# Reshaping a nanobody's loops against a glutamine amidotransferase domain

A tryptophan sits among proline- and glycine-rich loops on this target, a bacterial glutamine amidotransferase domain-containing protein, with charged side chains nearby. A nanobody was modelled against this site, and each new design was compared with the best so far, called the parent sequence. All structures and binding changes here came from computational prediction, not from experiment.

Target sequence: MVAIIKNVKEEGPGSIEDFLKENSIPFKIFEAELGEFPASLEEYKYLIVLGGPMGVYEMDLYPNLKRVAKIIEEALERGLKVLGVCLGAQLLAHVLGGRVYKGPRPEIGWLDIELTDSGKVDQAIRALAKHPETGEISTRFKVFHWHGDTFDLPSRAIHLARSDLYQNQAFKYEDRVYALQFHVEVTEELLSTWFENSPLKERVLSEFQTLKSEYSERAKNFYQALFK

Starting nanobody: DVQLVESGGGSVQAGGSLRLSCAASGRKYFVRAMAWFRQAPGKEREFVVAINLAPGSTSYADSVKGRFTISVDNAKDTVYLQMNSLKPEDTAVYYCAADKFGFFDDEYFNYWGLGTQVTVSS

In silico complex, binder last:
């Protein structure tokens, strides 16, 4: 069973939910804004922590973030498999002892990540990197970025990806914890909601129309490797 | 789903003062910086001032430095623009804007108010 922490109503599970439904994998979404949190992780094998606009360094202003961090700690102690996306990745880095901080400038839109040597051989990241038409492992490919904060790599974490602007775009920890700074889960609906009143809306959605078949297949391959 | 409401506009003689307010409501998680822009008739919208809501750093356009002061009331999620020594050139519609990331580039301001008119007569 998969526990999904949704930090804010606008940043839902997207294509992760689509994958879980298509594969009949039981899951429950906990909406932090509604006060919904798992009472226990005993019945769960996977924890997914989604994005949000809050900064990890602002936990005193956002009690829900403190609670999500404690849930992550429990998941790590129990040996759950964990995926953190954007804010979720930053919370993972924080829980694992890495510093989270505001970066030099925002990274927004369809921009390349580049795999590290470890990323090129990691089973889950290779699945994301496999081009759906050719079968080739892409060492550089477009993903969706929507962040201004970044993190130091936790000690003993394995560095998996970078971008031109941010060295740390993905890491894994203990072969069961994945942190992705970029948004693997985006759908047209999510992007439309996020950029509804943004001057970037047209460019973001237009590029997605070109990329969505490839990106959706890359994401599904990643989820298949993750939820084995 | 952030709403920004400006108030405090009006008419004033050159050399006078006005104080604008901008109240943010709704999805406040997405508000980390607030700014004022202005647009005079027949001109492009221009930056006036911005502030990060925590830690409160500011950036002012050169044309308003020393005359305009931005301040914030975090308890009310409201920013104020004190405009002193007003000139006819300050006549414009003043817009409040808000940004998710806390950077002062207008490309990143996702939320905009409807504006309030400021008129400075000679």

Residues are numbered sequentially along each chain, not by an antibody scheme. Every substitution is in the binder.

## Arg27 to His, Arg32 to Asp, Tyr108 to Ser

These substitutions greatly weakened predicted binding, leaving no reliable pose. In the binder's CDR1, Arg27 had formed salt bridges with the target's Glu10 and Glu33, and Arg32 with its Glu58 and Asp149. Losing positive charge beside those acids plausibly hurt, though Ser108 also removed a ring that had rested on the target's Pro106 and Ile108.

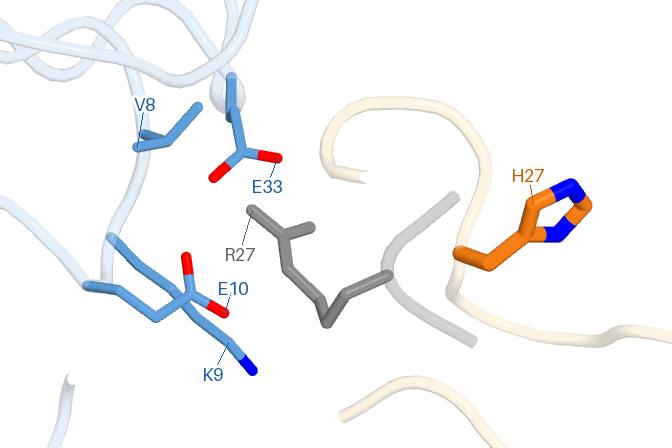
Arg27 to His, laid onto the earlier pose near Lys9, Glu10 and Glu33, with the old side chain gray, the new one orange and target residues blue. Only one of the repeated predictions is pictured each time, with dashes for its possible hydrogen bonds; only those that persist from model to model count as bonds in the text.

## Tyr29 to Phe, Phe103 to Met, Tyr108 to Asn

For predicted binding, this trio was highly detrimental. The binder's Tyr29 had touched the target's Pro53, Met54 and Tyr62, while Phe103 in CDR3 had covered the target loop around Pro104 and Pro106. Two CDR3 rings went at once, but without a credible pose no single cause emerged.

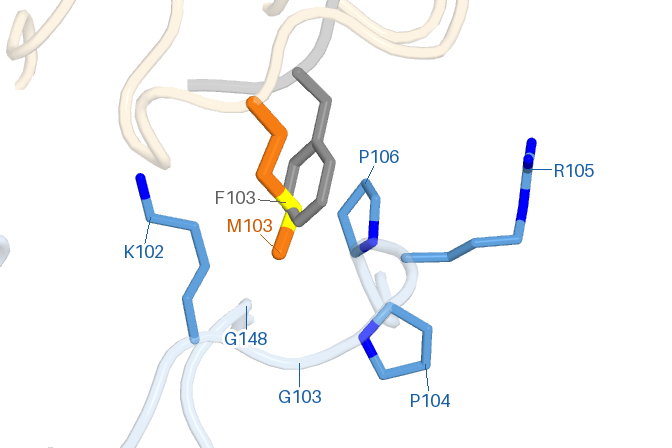
Phe103 to Met beside the target's Pro104, Arg105 and Pro106.

## Tyr29 to Ile

Isoleucine here probably left the binder holding the target more tightly, and this became the parent sequence. It kept the target's Pro53, Met54 and Tyr62 but let go of Val8 and Glu33, while the binder's Arg32 lost Tyr57 and Asp149. A compact side chain may have fitted better, though the lost contacts do not explain a gain.

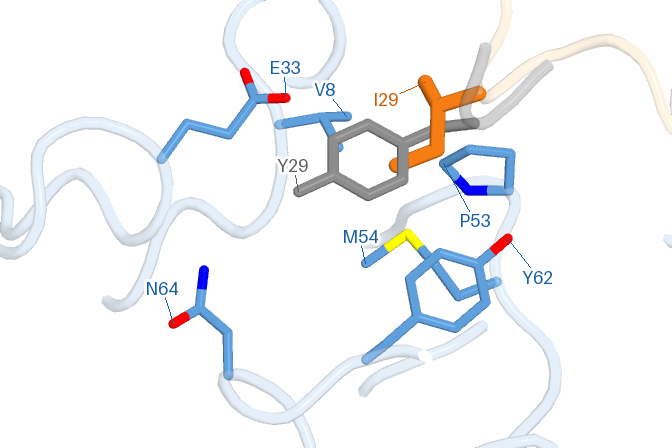
Tyr29 to Ile near the target's Pro53, Met54 and Tyr62.

## Arg27 to Gly, Arg32 to Leu, Phe109 to Tyr

Predicted binding was far worse than the parent sequence's, and no dependable pose emerged. Neither glycine nor leucine could replace the arginines' salt bridges to the target's glutamates. That seems a likelier cause than the change to Phe109, which had only grazed the target's Pro199.

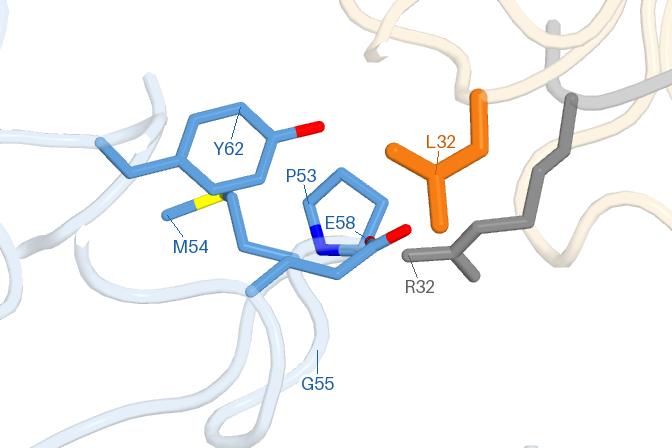
Arg32 to Leu near the target's Pro53 and Glu58.

## Gly102 to Asp, Phe103 to Leu, Asn110 to Pro

With these CDR3 substitutions, affinity was expected to hold steady, and the parent sequence stayed. Asp102 traded a backbone hydrogen bond to the target's Lys102 for a salt bridge, and Pro110 settled against its Asn197 and Ser198. Leu103 kept only the target's Pro106, so gains and losses may have cancelled.

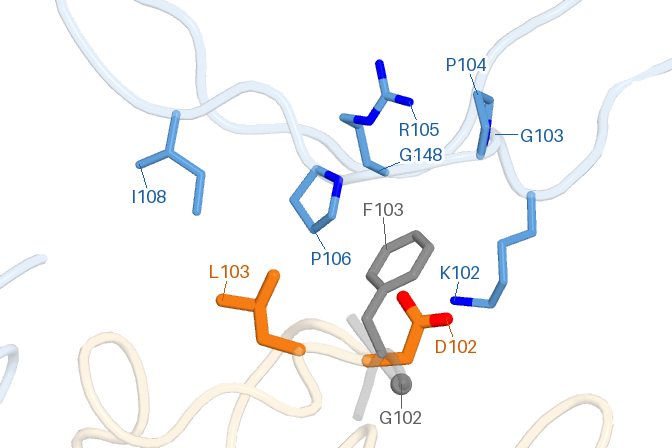
Phe103 to Leu and Gly102 to Asp near the target's Lys102 and Pro106.

## Arg27 to Lys, Ile29 to Val, Phe103 to Ile, Tyr108 to Trp

This set sharply weakened predicted binding. Each swap kept its broad chemistry but changed shape: isoleucine, for instance, lacks the flat face that Phe103 had laid on the target's proline-rich loop. The pose was too uncertain to assign blame.

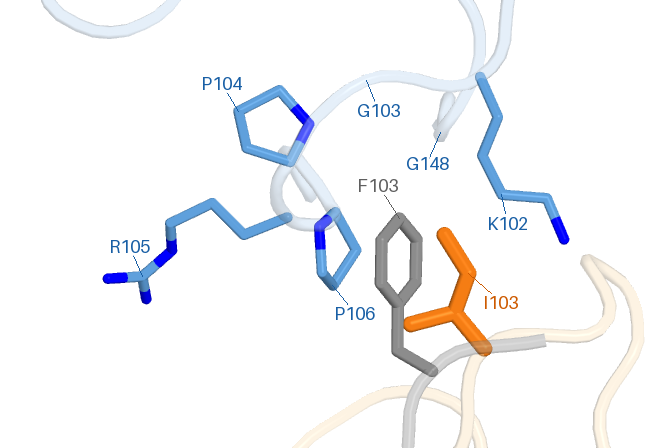
Phe103 to Ile beside the target's Pro104, Arg105 and Pro106.

## Ile29 to Val, Arg32 to His, Tyr108 to Arg, Phe109 to Ile

As far as modelled binding went, these were very detrimental, and gave no trustworthy pose. Histidine, short and mostly neutral, was unlikely to preserve Arg32's salt bridge to the target's Glu58. Arg108 also put a positive charge where tyrosine had hydrogen-bonded to the target's Arg105.

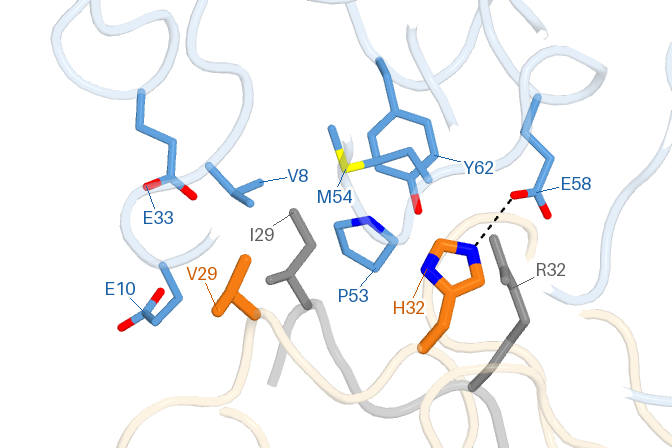
Ile29 to Val and Arg32 to His near the target's Pro53, Met54 and Glu58.

## Lys28 to Thr, Phe30 to Leu, Lys100 to Arg

Together these probably tightened binding, and all were carried forward. In the parent sequence, Lys100 had touched only the target's Trp146. Arg100 kept that contact, reached Pro53 and formed a salt bridge with Glu11, as suits a group that is both flat and charged.

Leu30 kept the target's Glu10 but released Pro53, and Thr28 made no lasting contact. The binder's Arg32 regained Tyr57 and Asp149, while Ile29 lost Pro53 and Tyr62, so the credit could not be divided.

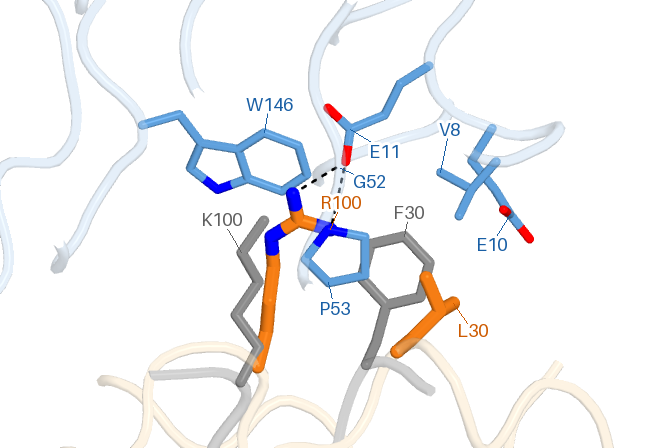
Lys100 to Arg and Phe30 to Leu near the target's Glu10, Glu11 and Trp146.

## Ala54 to Gly

Predicted binding was on par with the parent sequence, which was retained. In CDR2, alanine had leaned on the target's Glu58, whereas glycine only brushed Glu58 and Leu61. The methyl group apparently contributed little.

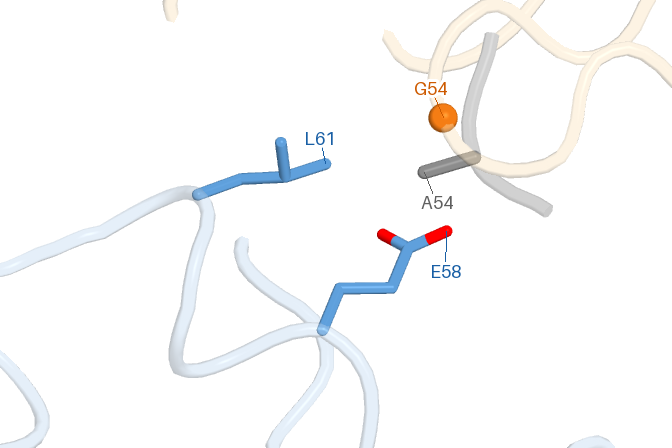
Ala54 to Gly near the target's Glu58 and Leu61.

## Ile29 to Tyr

With tyrosine restored, affinity was expected to fall steeply, and the pose became unreliable. Ile29 had been touching the target's Met54. The starting nanobody had accommodated tyrosine here, so the intervening substitutions may have left less room for it.

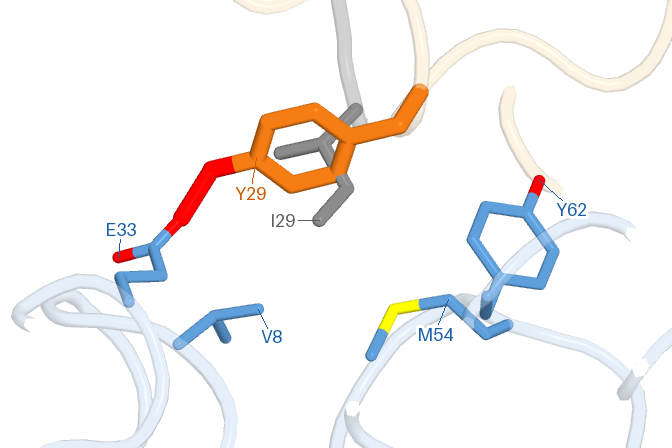
Ile29 to Tyr near the target's Glu33, Met54 and Tyr62.

## Ala54 to Gly, Asp106 to Ala, Asn110 to Gln

This combination strengthened predicted binding and became the parent sequence. Asn110 had only skimmed the target, but the longer glutamine hydrogen-bonded to the backbone of its Trp194 and lay against Ser198. Gly54 alone had been neutral and position 106 made no persistent contact, making Gln110 a plausible but unproven cause.

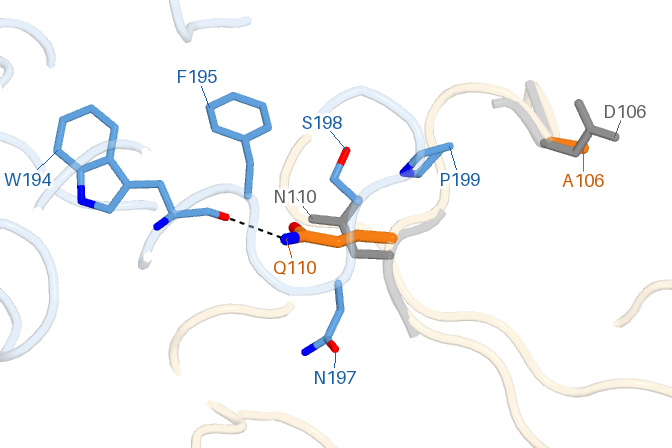
Asn110 to Gln and Asp106 to Ala, with the target's Trp194, Asn197 and Ser198.

## Arg100 to Pro, Gly102 to Tyr, Phe103 to Trp

For predicted binding, these were detrimental. Pro100 lost arginine's salt bridge to the target's Glu11 and hydrogen bond to the Gly52 backbone. Tyr102 touched the target's Lys102 without the backbone hydrogen bond, and Trp103 covered less of the loop despite its size. The binder's Arg32 also exchanged Tyr57 and Asp149 for Pro53 and Tyr62.

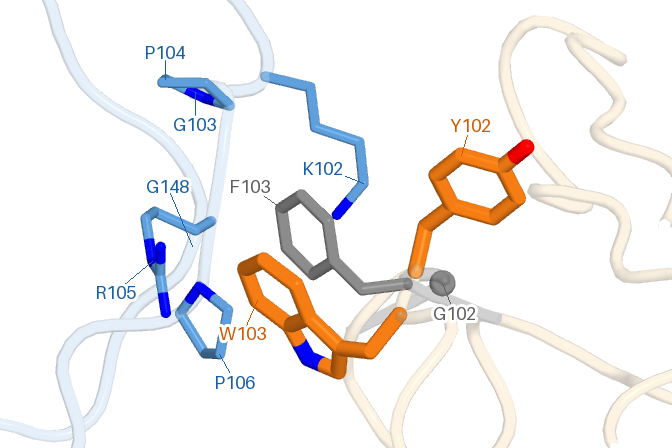
Phe103 to Trp and Gly102 to Tyr near the target's Lys102, Arg105 and Pro106.

## Asn52 to Glu, Pro55 to Ser, Gly102 to Leu

These probably made binding tighter, and were kept. Leu102 preserved the backbone hydrogen bond to the target's Lys102 and added packing, presumably against the lysine's hydrocarbon stem. In CDR2, Glu52 only grazed that lysine and Ser55 had no stable contact. The binder's Phe101 gained the target's Gly148, while Ile29 left Met54.

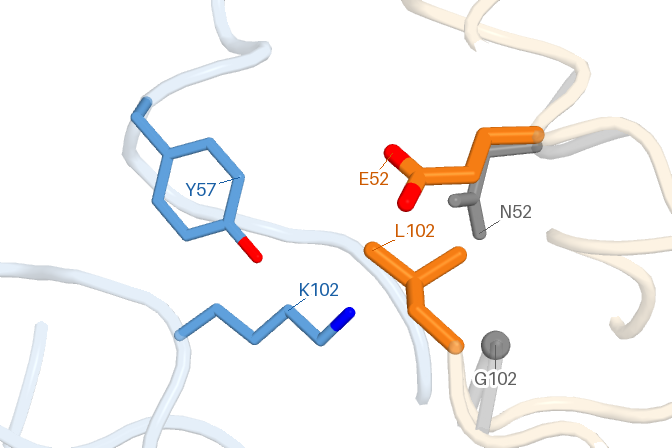
Gly102 to Leu and Asn52 to Glu near the target's Tyr57 and Lys102.

## Arg32 to Tyr, Gly54 to Arg, Leu102 to Phe

Modelled binding fell far below the parent sequence's. Tyr32 gave up the hydrogen bond to the target's Tyr57 and the salt bridges to Glu58 and Asp149. Phe102 lost the backbone hydrogen bond to the target's Lys102. Arg54 reached the target's Glu58, Leu61 and Tyr62, apparently without compensating.

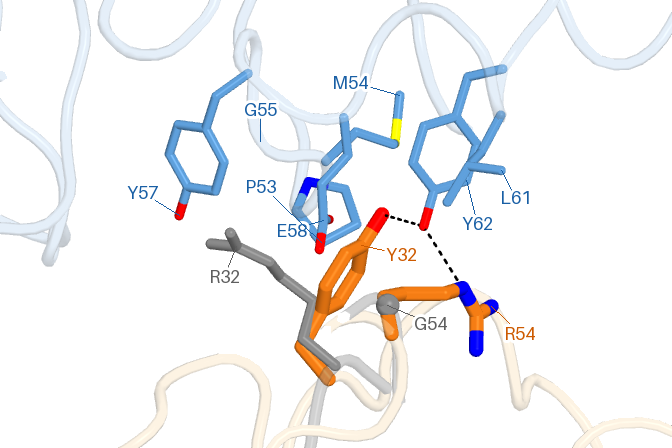
Arg32 to Tyr and Gly54 to Arg near the target's Tyr57, Glu58 and Tyr62.

## Val31 to Ile, Ala33 to Leu, Phe104 to Pro, Phe109 to Met

With these substitutions, affinity was expected to rise, and they were adopted. Only Met109 even brushed the target, at Pro199, so the effect was perhaps indirect, through loop shape. The binder's Tyr108 gained the target's Ile108 and Leu200, while Leu30 lost Pro53 and Phe101 lost Pro106.

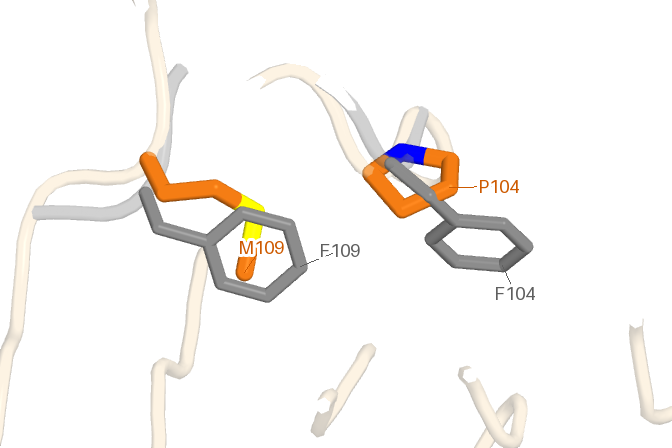
Phe109 to Met and Phe104 to Pro, with no target residue close enough to be drawn.

## What this target wants from a binder

That last design was the best overall, with a confidently modelled interface and predicted binding far better than the starting nanobody's.

Final nanobody: DVQLVESGGGSVQAGGSLRLSCAASGRTILIRLMAWFRQAPGKEREFVVAIELGSGSTSYADSVKGRFTISVDNAKDTVYLQMNSLKPEDTAVYYCAADRFLFPDAEYMQYWGLGTQVTVSS

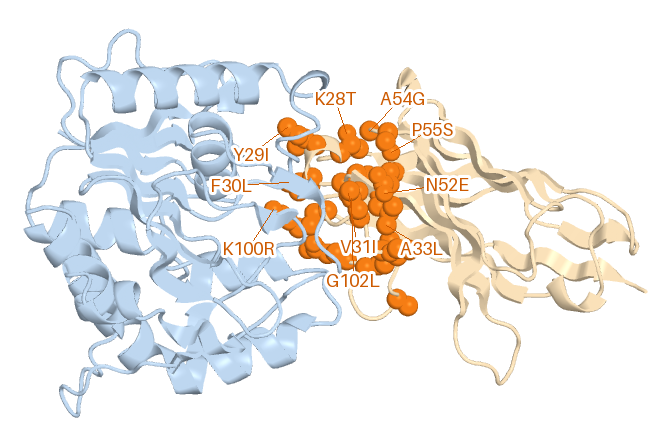
The final complex, with the target pale blue, the binder pale orange and side chains that differ from the start as orange spheres.

The predictions favored arginines facing the target's acids: binder position 27 against Glu10 and Glu33, 32 against Glu58 and Asp149, and 100 against Glu11 and alongside Trp146. Every design that replaced one of these arginines fared worse, though always with other substitutions present.

In CDR3, they favored rings on the target's nonpolar surfaces: Phe101 against Trp146 and His147, Phe103 along the proline-rich loop, and Tyr108 against Pro106, Ile108 and Leu200. The target's Lys102 was best served by the binder's Leu102, which added packing and kept the backbone hydrogen bond, and in the final model it also formed a salt bridge with Glu52. Glutamine at binder position 110 supplied the reach to the target's Trp194 backbone.

The clearest thing to avoid was tyrosine at binder position 29, where isoleucine was preferred in both direct comparisons. More tentatively, the predictions disfavored aromatic residues at 102 and any replacement of Tyr108.